# Mutating a minibinder against a Rathayibacter DUF222 protein

The target, a DUF222 domain-containing protein from Rathayibacter: MTGNESDDAAPADVRGRGDRAAAFARAAAPLRLAEAEELYAGYLEALADSDAYARGATRSETRDLVERSIRAEFAVAEGLPEQTVSRRLENAQLLFEHLPLTRALLAQARLHWEEGEAVCGDRGKPPRVLPRRSR

The starting minibinder, 75 residues long: MTAEEEFEELMKKAKPSALTENFKSKFDRLMEEKEKILKESKGGSLSEKNIYRLYVVDWYLDFSLKDFRNYIELQ

Predicted complex (target, then binder):
């Protein structure tokens, strides 16, 4: 008759804690999206101010130069490693340029932030299969 | 701005046409698929399969809205 009382109480209480933790994770998603929006807006401002294209840089080269410049600036501002900021900036670009549904669900606290990151993937790319009309 | 709000703005600018109806049909189907994905995940986190499905729907929706905008600008 050992240990029965310690075995019995946990499942409902633990499930309740998990449910509340998940609710907090969803509630935090709009704030994390707002943070991502600030990074994206800063990227757009830096891109608009860039003179690299006028100096002969390609559009791709201009994006690369801008991203390196603002990555360092944002890393200092947020107190984060540059690689973390680089990933956050990439995710922000995807969310605000290509993922309107995911963005809306994050804003509505219907996804938690890590689900949004999973949709973005490591470096989001368009799907290889696009919709086709039925033949 | 939400995808729905953007779509409504484009519909206000679009002239009645078979192409406009096609854009609306595609939009409606994509929104239905989104709701199916969310319904399957009711009460919990999205599965890896449904994360991928949401990603696909989201990219196709974005692509369709940009195509619709381009169509309107060329009218």
């Amino acid at each position: 008759m050992t240990g029965n009382e310690s075995d019995d109480a946990a499942p409902a209480d633990v499930r309740g804690r998990g449910d509340r933790a998940a609710a907090f994770a969803r509630a935090a998603a709009p704030l994390r999206l707002a943070e991502a929006e600030e990074l994206y807006a800063g990227y757009l401002e830096a891109l608009a101010d860039s003179d690299a294209y006028a100096r002969g840089a390609t559009r791709s080269e201009t994006r690369d130069l801008v991203e390196r410049s603002i990555r360092a600036e944002f890393a200092v501002a947020e107190g984060l490693p540059e690689q973390t900021v680089s990933r956050r900036l990439e995710n922000a670009q995807l969310l605000f340029e290509h993922l309107p549904l995911t963005r809306a669900l994050l804003a509505q606290a219907r996804l938690h932030w890590e689900e949004g990151e999973a949709v973005c993937g490591d470096r989001g790319k368009p799907p290889r299969v696009l919709p086709r009309r039925s033949r | 701005m939400t995808a729905e709000e953007e779509f409504e703005e484009l519909m206000k600018k679009a002239k009645p046409s078979a192409l406009t109806e096609n854009f609306k049909s595609k939009f409606d189907r994509l929104m239905e698929e989104k709701e199916k994905i969310l319904k399957e995940s009711k009460g919990g986190s999205l599965s890896e399969k449904n994360i991928y499905r949401l990603y696909v729907v989201d990219w196709y929706l974005d692509f369709s809205l940009k195509d619709f905008r381009n169509y309107i600008e060329l009218q």

The site is a largely helical patch where the target's L99, P100, L101, L105, L111 and V119 lie among polar residues such as T102 and E115. The binder meets it mainly with its third helix, helped by its second helix and the loop between them.

Every structure and effect here is computed, with no experimental confirmation. Each trial mutates the best binder so far, called the baseline.

## G44M/D58E

Binder G44 grazes target R26. Binder D58 sits against target L99, P100 and L101, hydrogen bonding to T102 and the L101 and T102 backbone. Does G44M/D58E improve predicted binding?

No, it declines sharply, with no reliable binding pose. Glutamate may be too long for aspartate's hydrogen bonds, though G44M could also contribute.

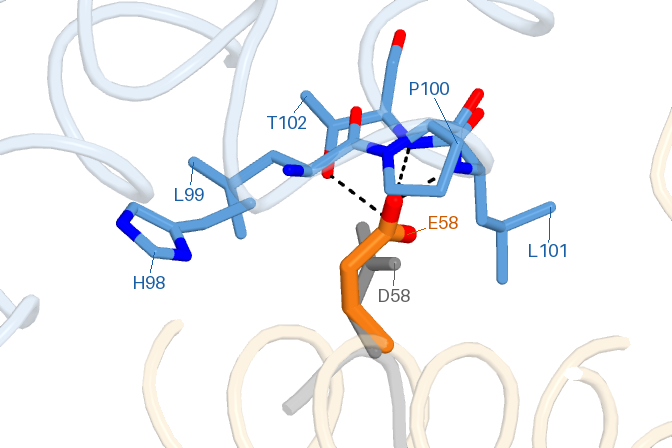
D58E near target L99 to T102, with the old side chain gray, the new one orange and target residues blue. Throughout, dashed lines are the polar contacts of just the one model drawn; some don't hold up in repeat predictions, and the text doesn't count them.

## A3P/Y55F/V56N

Binder A3 brushes target L101. Y55 touches target V119 and P127 and hydrogen bonds to the K125 backbone, while V56 rests on P127. Does A3P/Y55F/V56N do anything to predicted binding?

Yes, it strengthens it greatly and becomes the baseline. P3 covers target P100 and L101, F55 nestles against L99, V119 and R123, and N56 only skims P127. Losing the hydroxyl may let the ring settle among nonpolar side chains, but credit cannot be divided among the mutations.

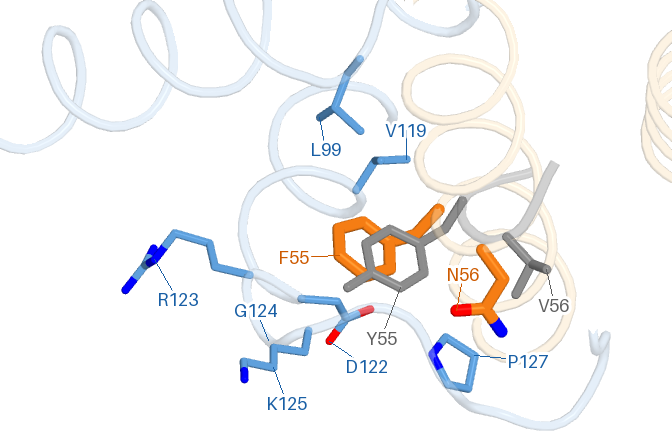
Y55F and V56N near target L99, V119, R123 and P127.

## K26E/D67M

Neither binder K26 nor D67 steadily touches the target. Is predicted binding weaker or stronger with K26E/D67M?

Stronger, so both mutations join the baseline. The new residues also lack steady contacts, and binder Y60 loses target L130, so the contacts leave this gain unexplained.

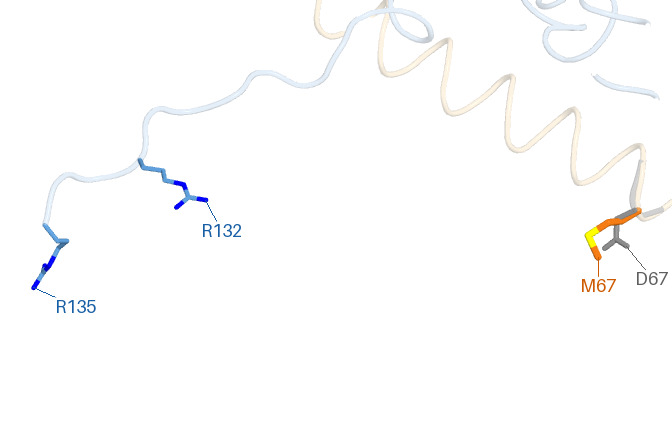
D67M with target R132 and R135.

## L54W/D62G

Binder L54 leans on target L101 and L105, and D62 on H98 and P100. Does L54W/D62G leave predicted binding unchanged?

Yes, roughly, and the baseline stays. W54 adds target V119 and a hydrogen bond to T102, but G62 hardly reaches its neighbors. The pose shifts, and binder L38 leaves target L105. Gains and losses may cancel.

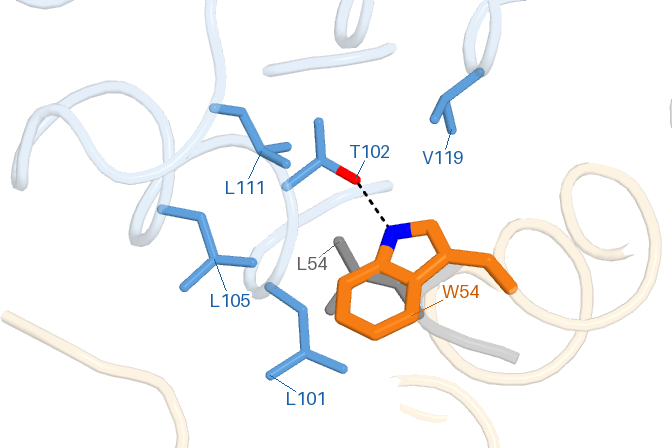
L54W among target L101, T102, L105 and V119.

## D58S/L61V/S64V

Binder D58 hydrogen bonds at target L101 and T102, L61 touches L101, and S64 has no steady partner. Does D58S/L61V/S64V improve predicted binding?

No, it declines. S58 keeps the hydrogen bonds but packs only against target L99, V61 scarcely reaches L101, and V64 stays unpaired. Thinner coverage of L101 is a plausible cause.

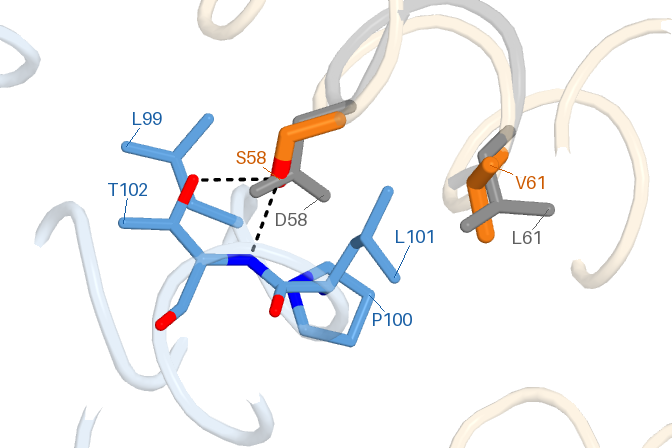
D58S and L61V near target L99 to T102, with the old binder overlaid on the new pose.

## P3S/K34R/L54F

Binder P3, K34 and L54 all touch target L101. P3 also meets P100, L54 meets L105, and K34 lies near the like-charged R110. Does P3S/K34R/L54F affect predicted binding?

Yes, it weakens it greatly. R34 keeps target L101 and F54 adds T102, but S3 loses contact, binder T2 leaves target A104, and the pose shifts. Releasing the binder's N-terminus may be costly.

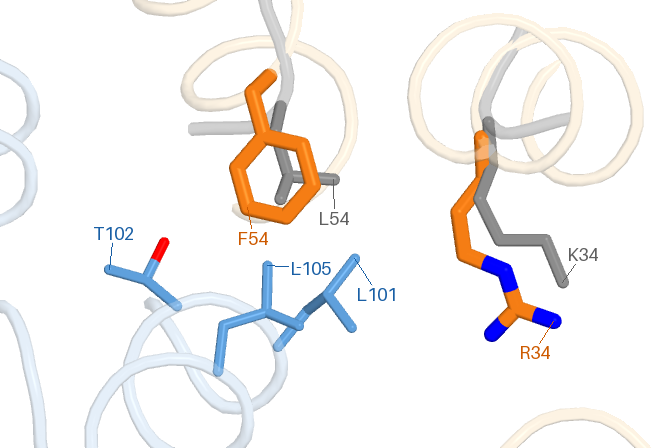
L54F and K34R near target L101, T102 and L105, with the old binder overlaid on the new pose.

## L38K/F55H

Binder L38 rests on target L105, and F55 on L99, V119 and R123. Is predicted binding weaker or stronger with L38K/F55H?

Much weaker, with no dependable pose. Both mutations put polar groups against nonpolar surface, so either could be responsible.

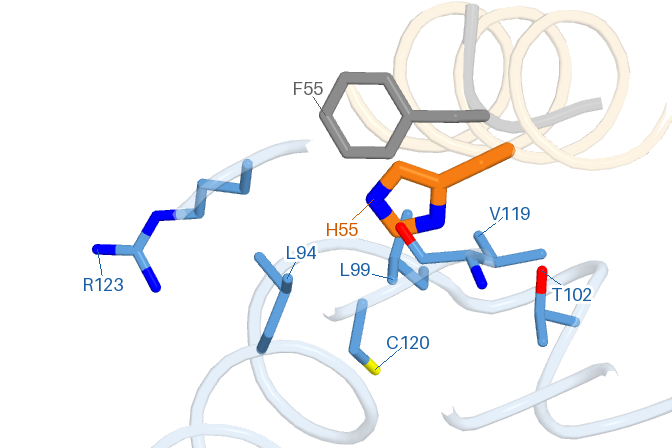
F55H near target L99, V119 and R123, overlaid on the baseline pose.

## F55Y/D58R

Binder F55 and D58 both touch target L99, with D58 also bonding to T102. Does F55Y/D58R leave predicted binding unchanged?

No, it falls steeply, and no pose is trustworthy. Arginine is long and positive, probably a poor substitute for a compact acceptor of backbone hydrogen bonds. The restored hydroxyl may add to the cost.

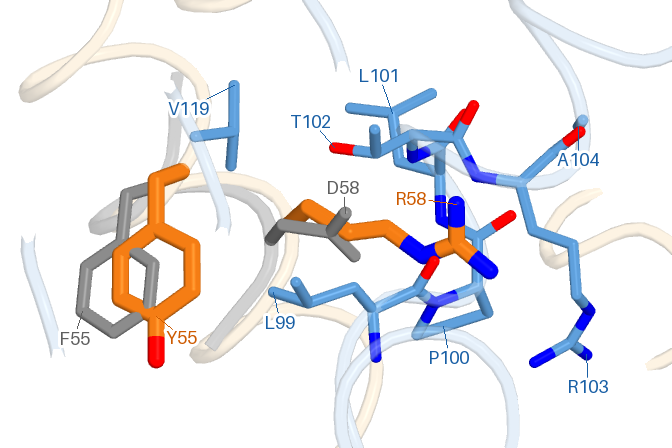
F55Y and D58R near target L99 to T102 and V119, overlaid on the baseline pose.

## Y52D/F55N/W59F

Binder Y52 grazes target D122, F55 lies against L99, V119 and R123, and W59 touches H98. Does Y52D/F55N/W59F improve predicted binding?

No, it declines severely, without a convincing pose. Shrinking three aromatic residues likely removes packing, and D52 might repel target D122.

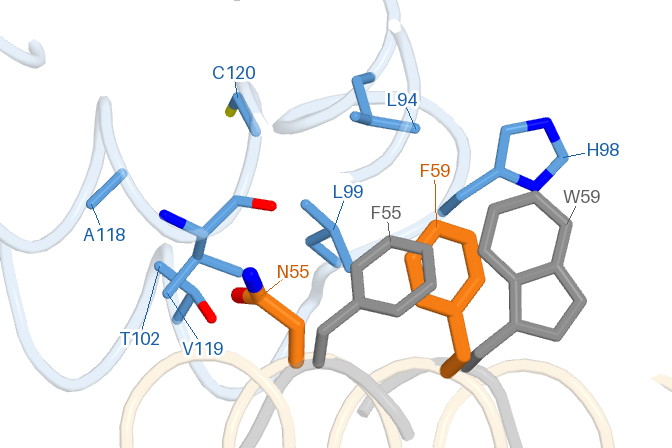
F55N and W59F near target H98, L99 and V119, overlaid on the baseline pose.

## D58E/D62S

Binder D58 bonds to target L101 and T102, while D62 touches H98 and P100. Does D58E/D62S do anything to predicted binding?

Yes, it weakens it greatly, leaving no reliable pose. D58E has now fared badly with different partners, whereas position 62 took glycine in a neutral trial. That suggests length matters at 58 even when charge is preserved.

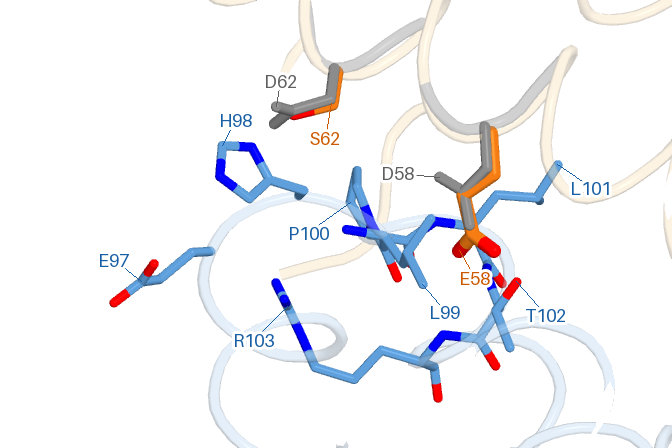
D58E and D62S near target H98 to T102, overlaid on the baseline pose.

## L38E/I51V/K66L

Binder L38 touches target L105, I51 covers A118 and V119, and K66 hydrogen bonds to the E97 backbone. Is predicted binding weaker or stronger with L38E/I51V/K66L?

Much weaker. V51 keeps its partners, E38 trades target L105 for a salt bridge with R110, and L66 loses contact. The salt bridge apparently cannot repay the lost packing and hydrogen bond.

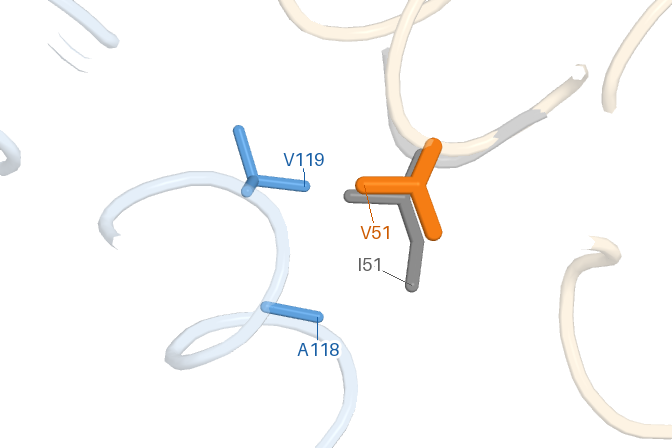
I51V beside target A118 and V119, with the old binder overlaid on the new pose.

## L54Y/K66N

Binder L54 sits on target L101 and L105, and K66 reaches the E97 backbone. Does L54Y/K66N leave predicted binding unchanged?

No, it drops sharply. Y54 keeps both leucines, but N66 has no steady partner. The pose shifts, pulling binder T2 off target A104 and P3 off L101. Either that shift or the missing hydrogen bond could explain the drop.

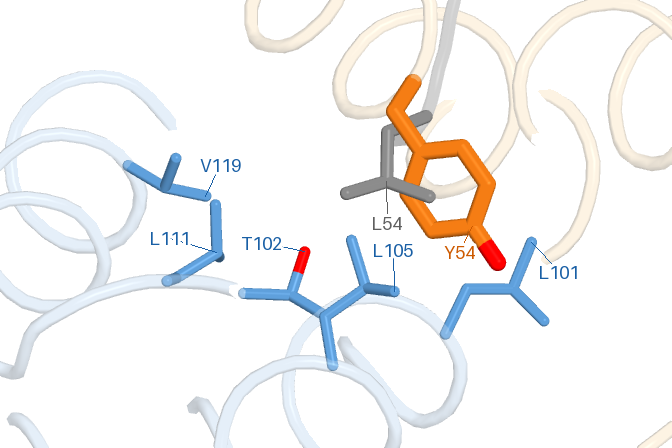
L54Y among target L101, L105 and V119.

## K34R/L46I/F55Y

Binder K34 touches target L101, and F55 meets L99, V119 and R123. Loop residue L46 lies against L111 and E115, its backbone hydrogen bonding to E115. Does K34R/L46I/F55Y improve predicted binding?

No, it declines steeply, with no credible pose. Although the mutations look conservative, isoleucine's branching could disturb the loop, and tyrosine's hydroxyl may fit poorly.

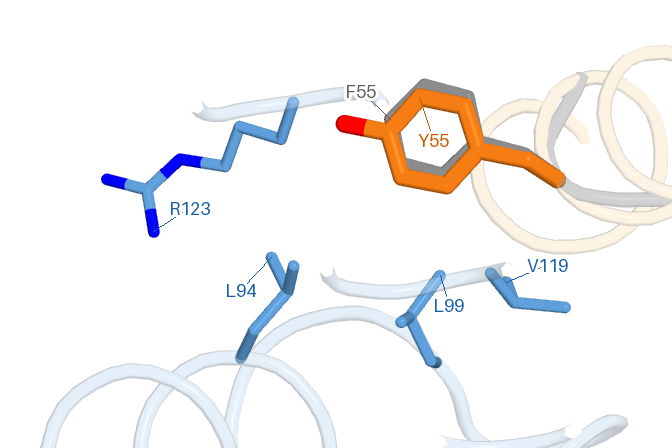
F55Y near target L99, V119 and R123, overlaid on the baseline pose.

## L54R/F55Y

Together, binder L54 and F55 cover target L99, L101, L105, V119 and R123. Does L54R/F55Y affect predicted binding?

Yes, it weakens it greatly, and the pose becomes uncertain. Burying arginine against leucines is probably expensive, though F55Y may share the blame.

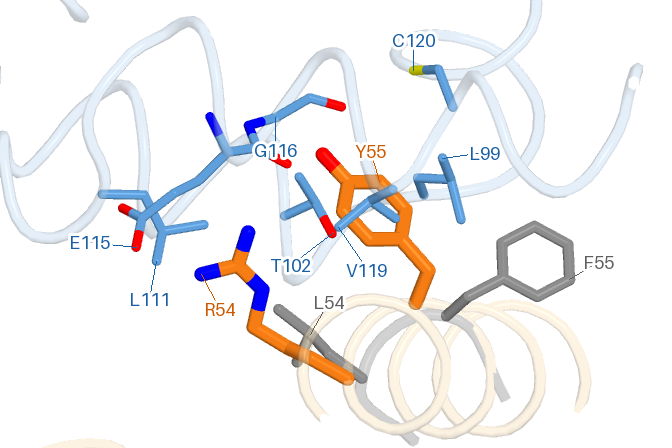
F55Y and L54R near target L99, T102 and V119, overlaid on the baseline pose.

## I51M/L54M/F55L

Binder I51 touches target A118 and V119, L54 touches L101 and L105, and F55 touches L99, V119 and R123. Is predicted binding weaker or stronger with I51M/L54M/F55L?

Much weaker. M54 keeps its partners, but M51 and L55 retain only target V119, and binder P3, L38 and L46 also lose packing. All three replacements are hydrophobic, so shape seems to matter too.

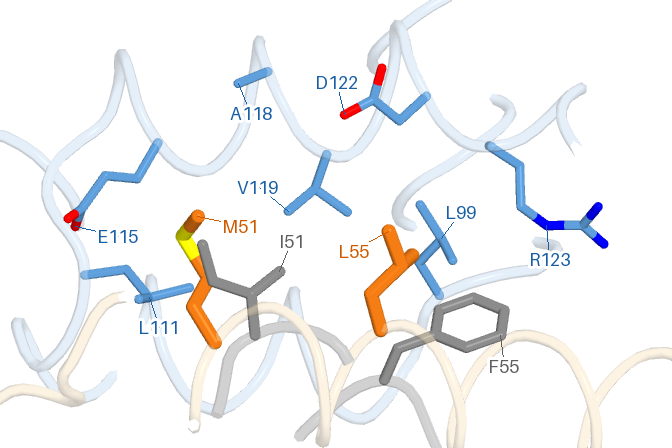
F55L and I51M near target L99, A118, V119 and R123.

## L38F/L54F

Binder L38 and L54 share target L105, and L54 also meets L101. Does L38F/L54F leave predicted binding unchanged?

Yes, more or less, so the baseline stands. F38 adds target L111 and F54 adds T102 and V119, perhaps offset by the binder's loop losing its H112 hydrogen bond and E115 packing. This tolerance points toward P3S or K34R in the earlier P3S/K34R/L54F decline.

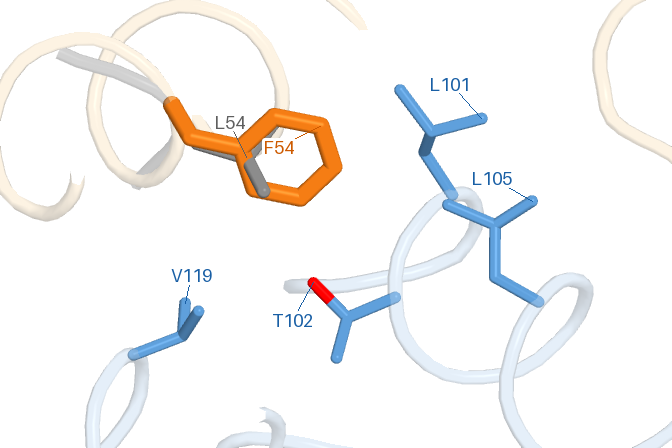
L54F among target L101, T102, L105 and V119, with the old binder overlaid on the new pose.

## P3A/L61D/D62A

Binder P3 covers target P100 and L101, L61 touches L101, and D62 meets H98 and P100. Does P3A/L61D/D62A improve predicted binding?

No, it declines heavily, with no dependable pose. Aspartate against target L101 is a likely mismatch, and both alanines offer less surface.

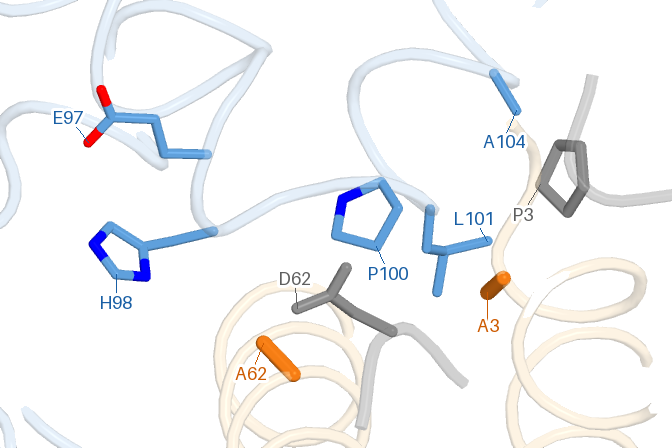
D62A and P3A near target H98, P100 and L101.

## F55Y/V57I/D58A

Binder F55 lies against target L99, V119 and R123, V57 brushes L101, and D58 bonds to L101 and T102. Does F55Y/V57I/D58A do anything to predicted binding?

Yes, it weakens it greatly, leaving no reliable pose. Alanine's side chain cannot hydrogen bond, a plausible cause, although the other mutations may contribute.

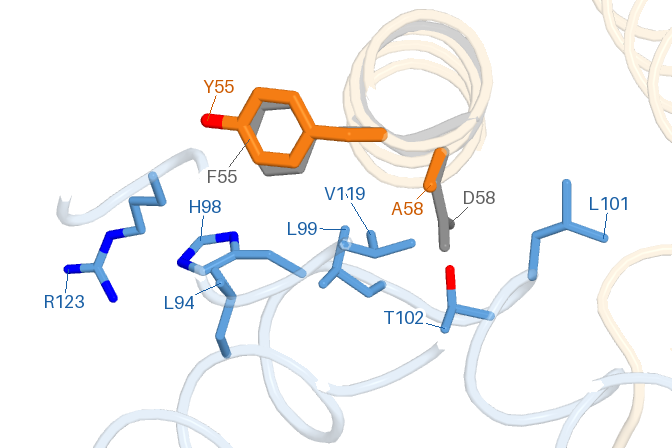
F55Y and D58A near target L99, T102 and V119, overlaid on the baseline pose.

## The best design: A3P/K26E/Y55F/V56N/D67M

This design has a confidently modelled interface and far better predicted binding than the start: MTPEEEFEELMKKAKPSALTENFKSEFDRLMEEKEKILKESKGGSLSEKNIYRLFNVDWYLDFSLKMFRNYIELQ

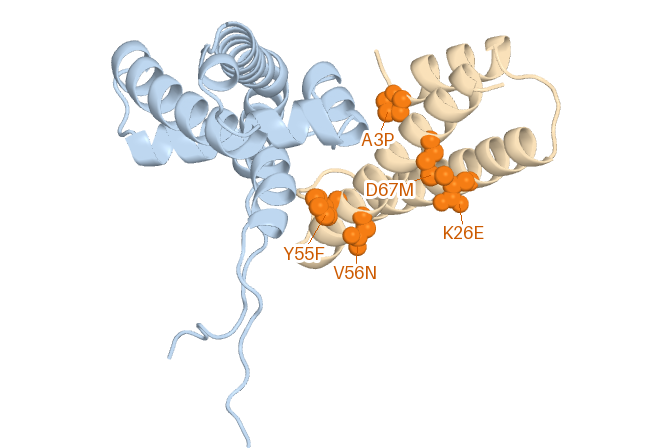
The final complex, with the target pale blue, the binder pale orange and the mutated side chains as orange spheres.

## What this target wants

The predictions favor aspartate at binder position 58, hydrogen bonding at target L101 and T102, and phenylalanine at 55, against L99, V119 and R123. Every trial replacing either from the baseline fares worse, though always alongside other mutations.

Around them, the predictions favor nonpolar cover from binder P3 and L61 on target L101, L46 on L111, and I51 on A118 and V119. Positions 38 and 54, over target L105, suit leucine and tolerate phenylalanine together. Binder K66 appears worth keeping for its bond to the target's E97 backbone.

The predictions argue against longer side chains at 58, polar or smaller ones at 55, and charges at 38, 54 or 61, which face the target's leucines.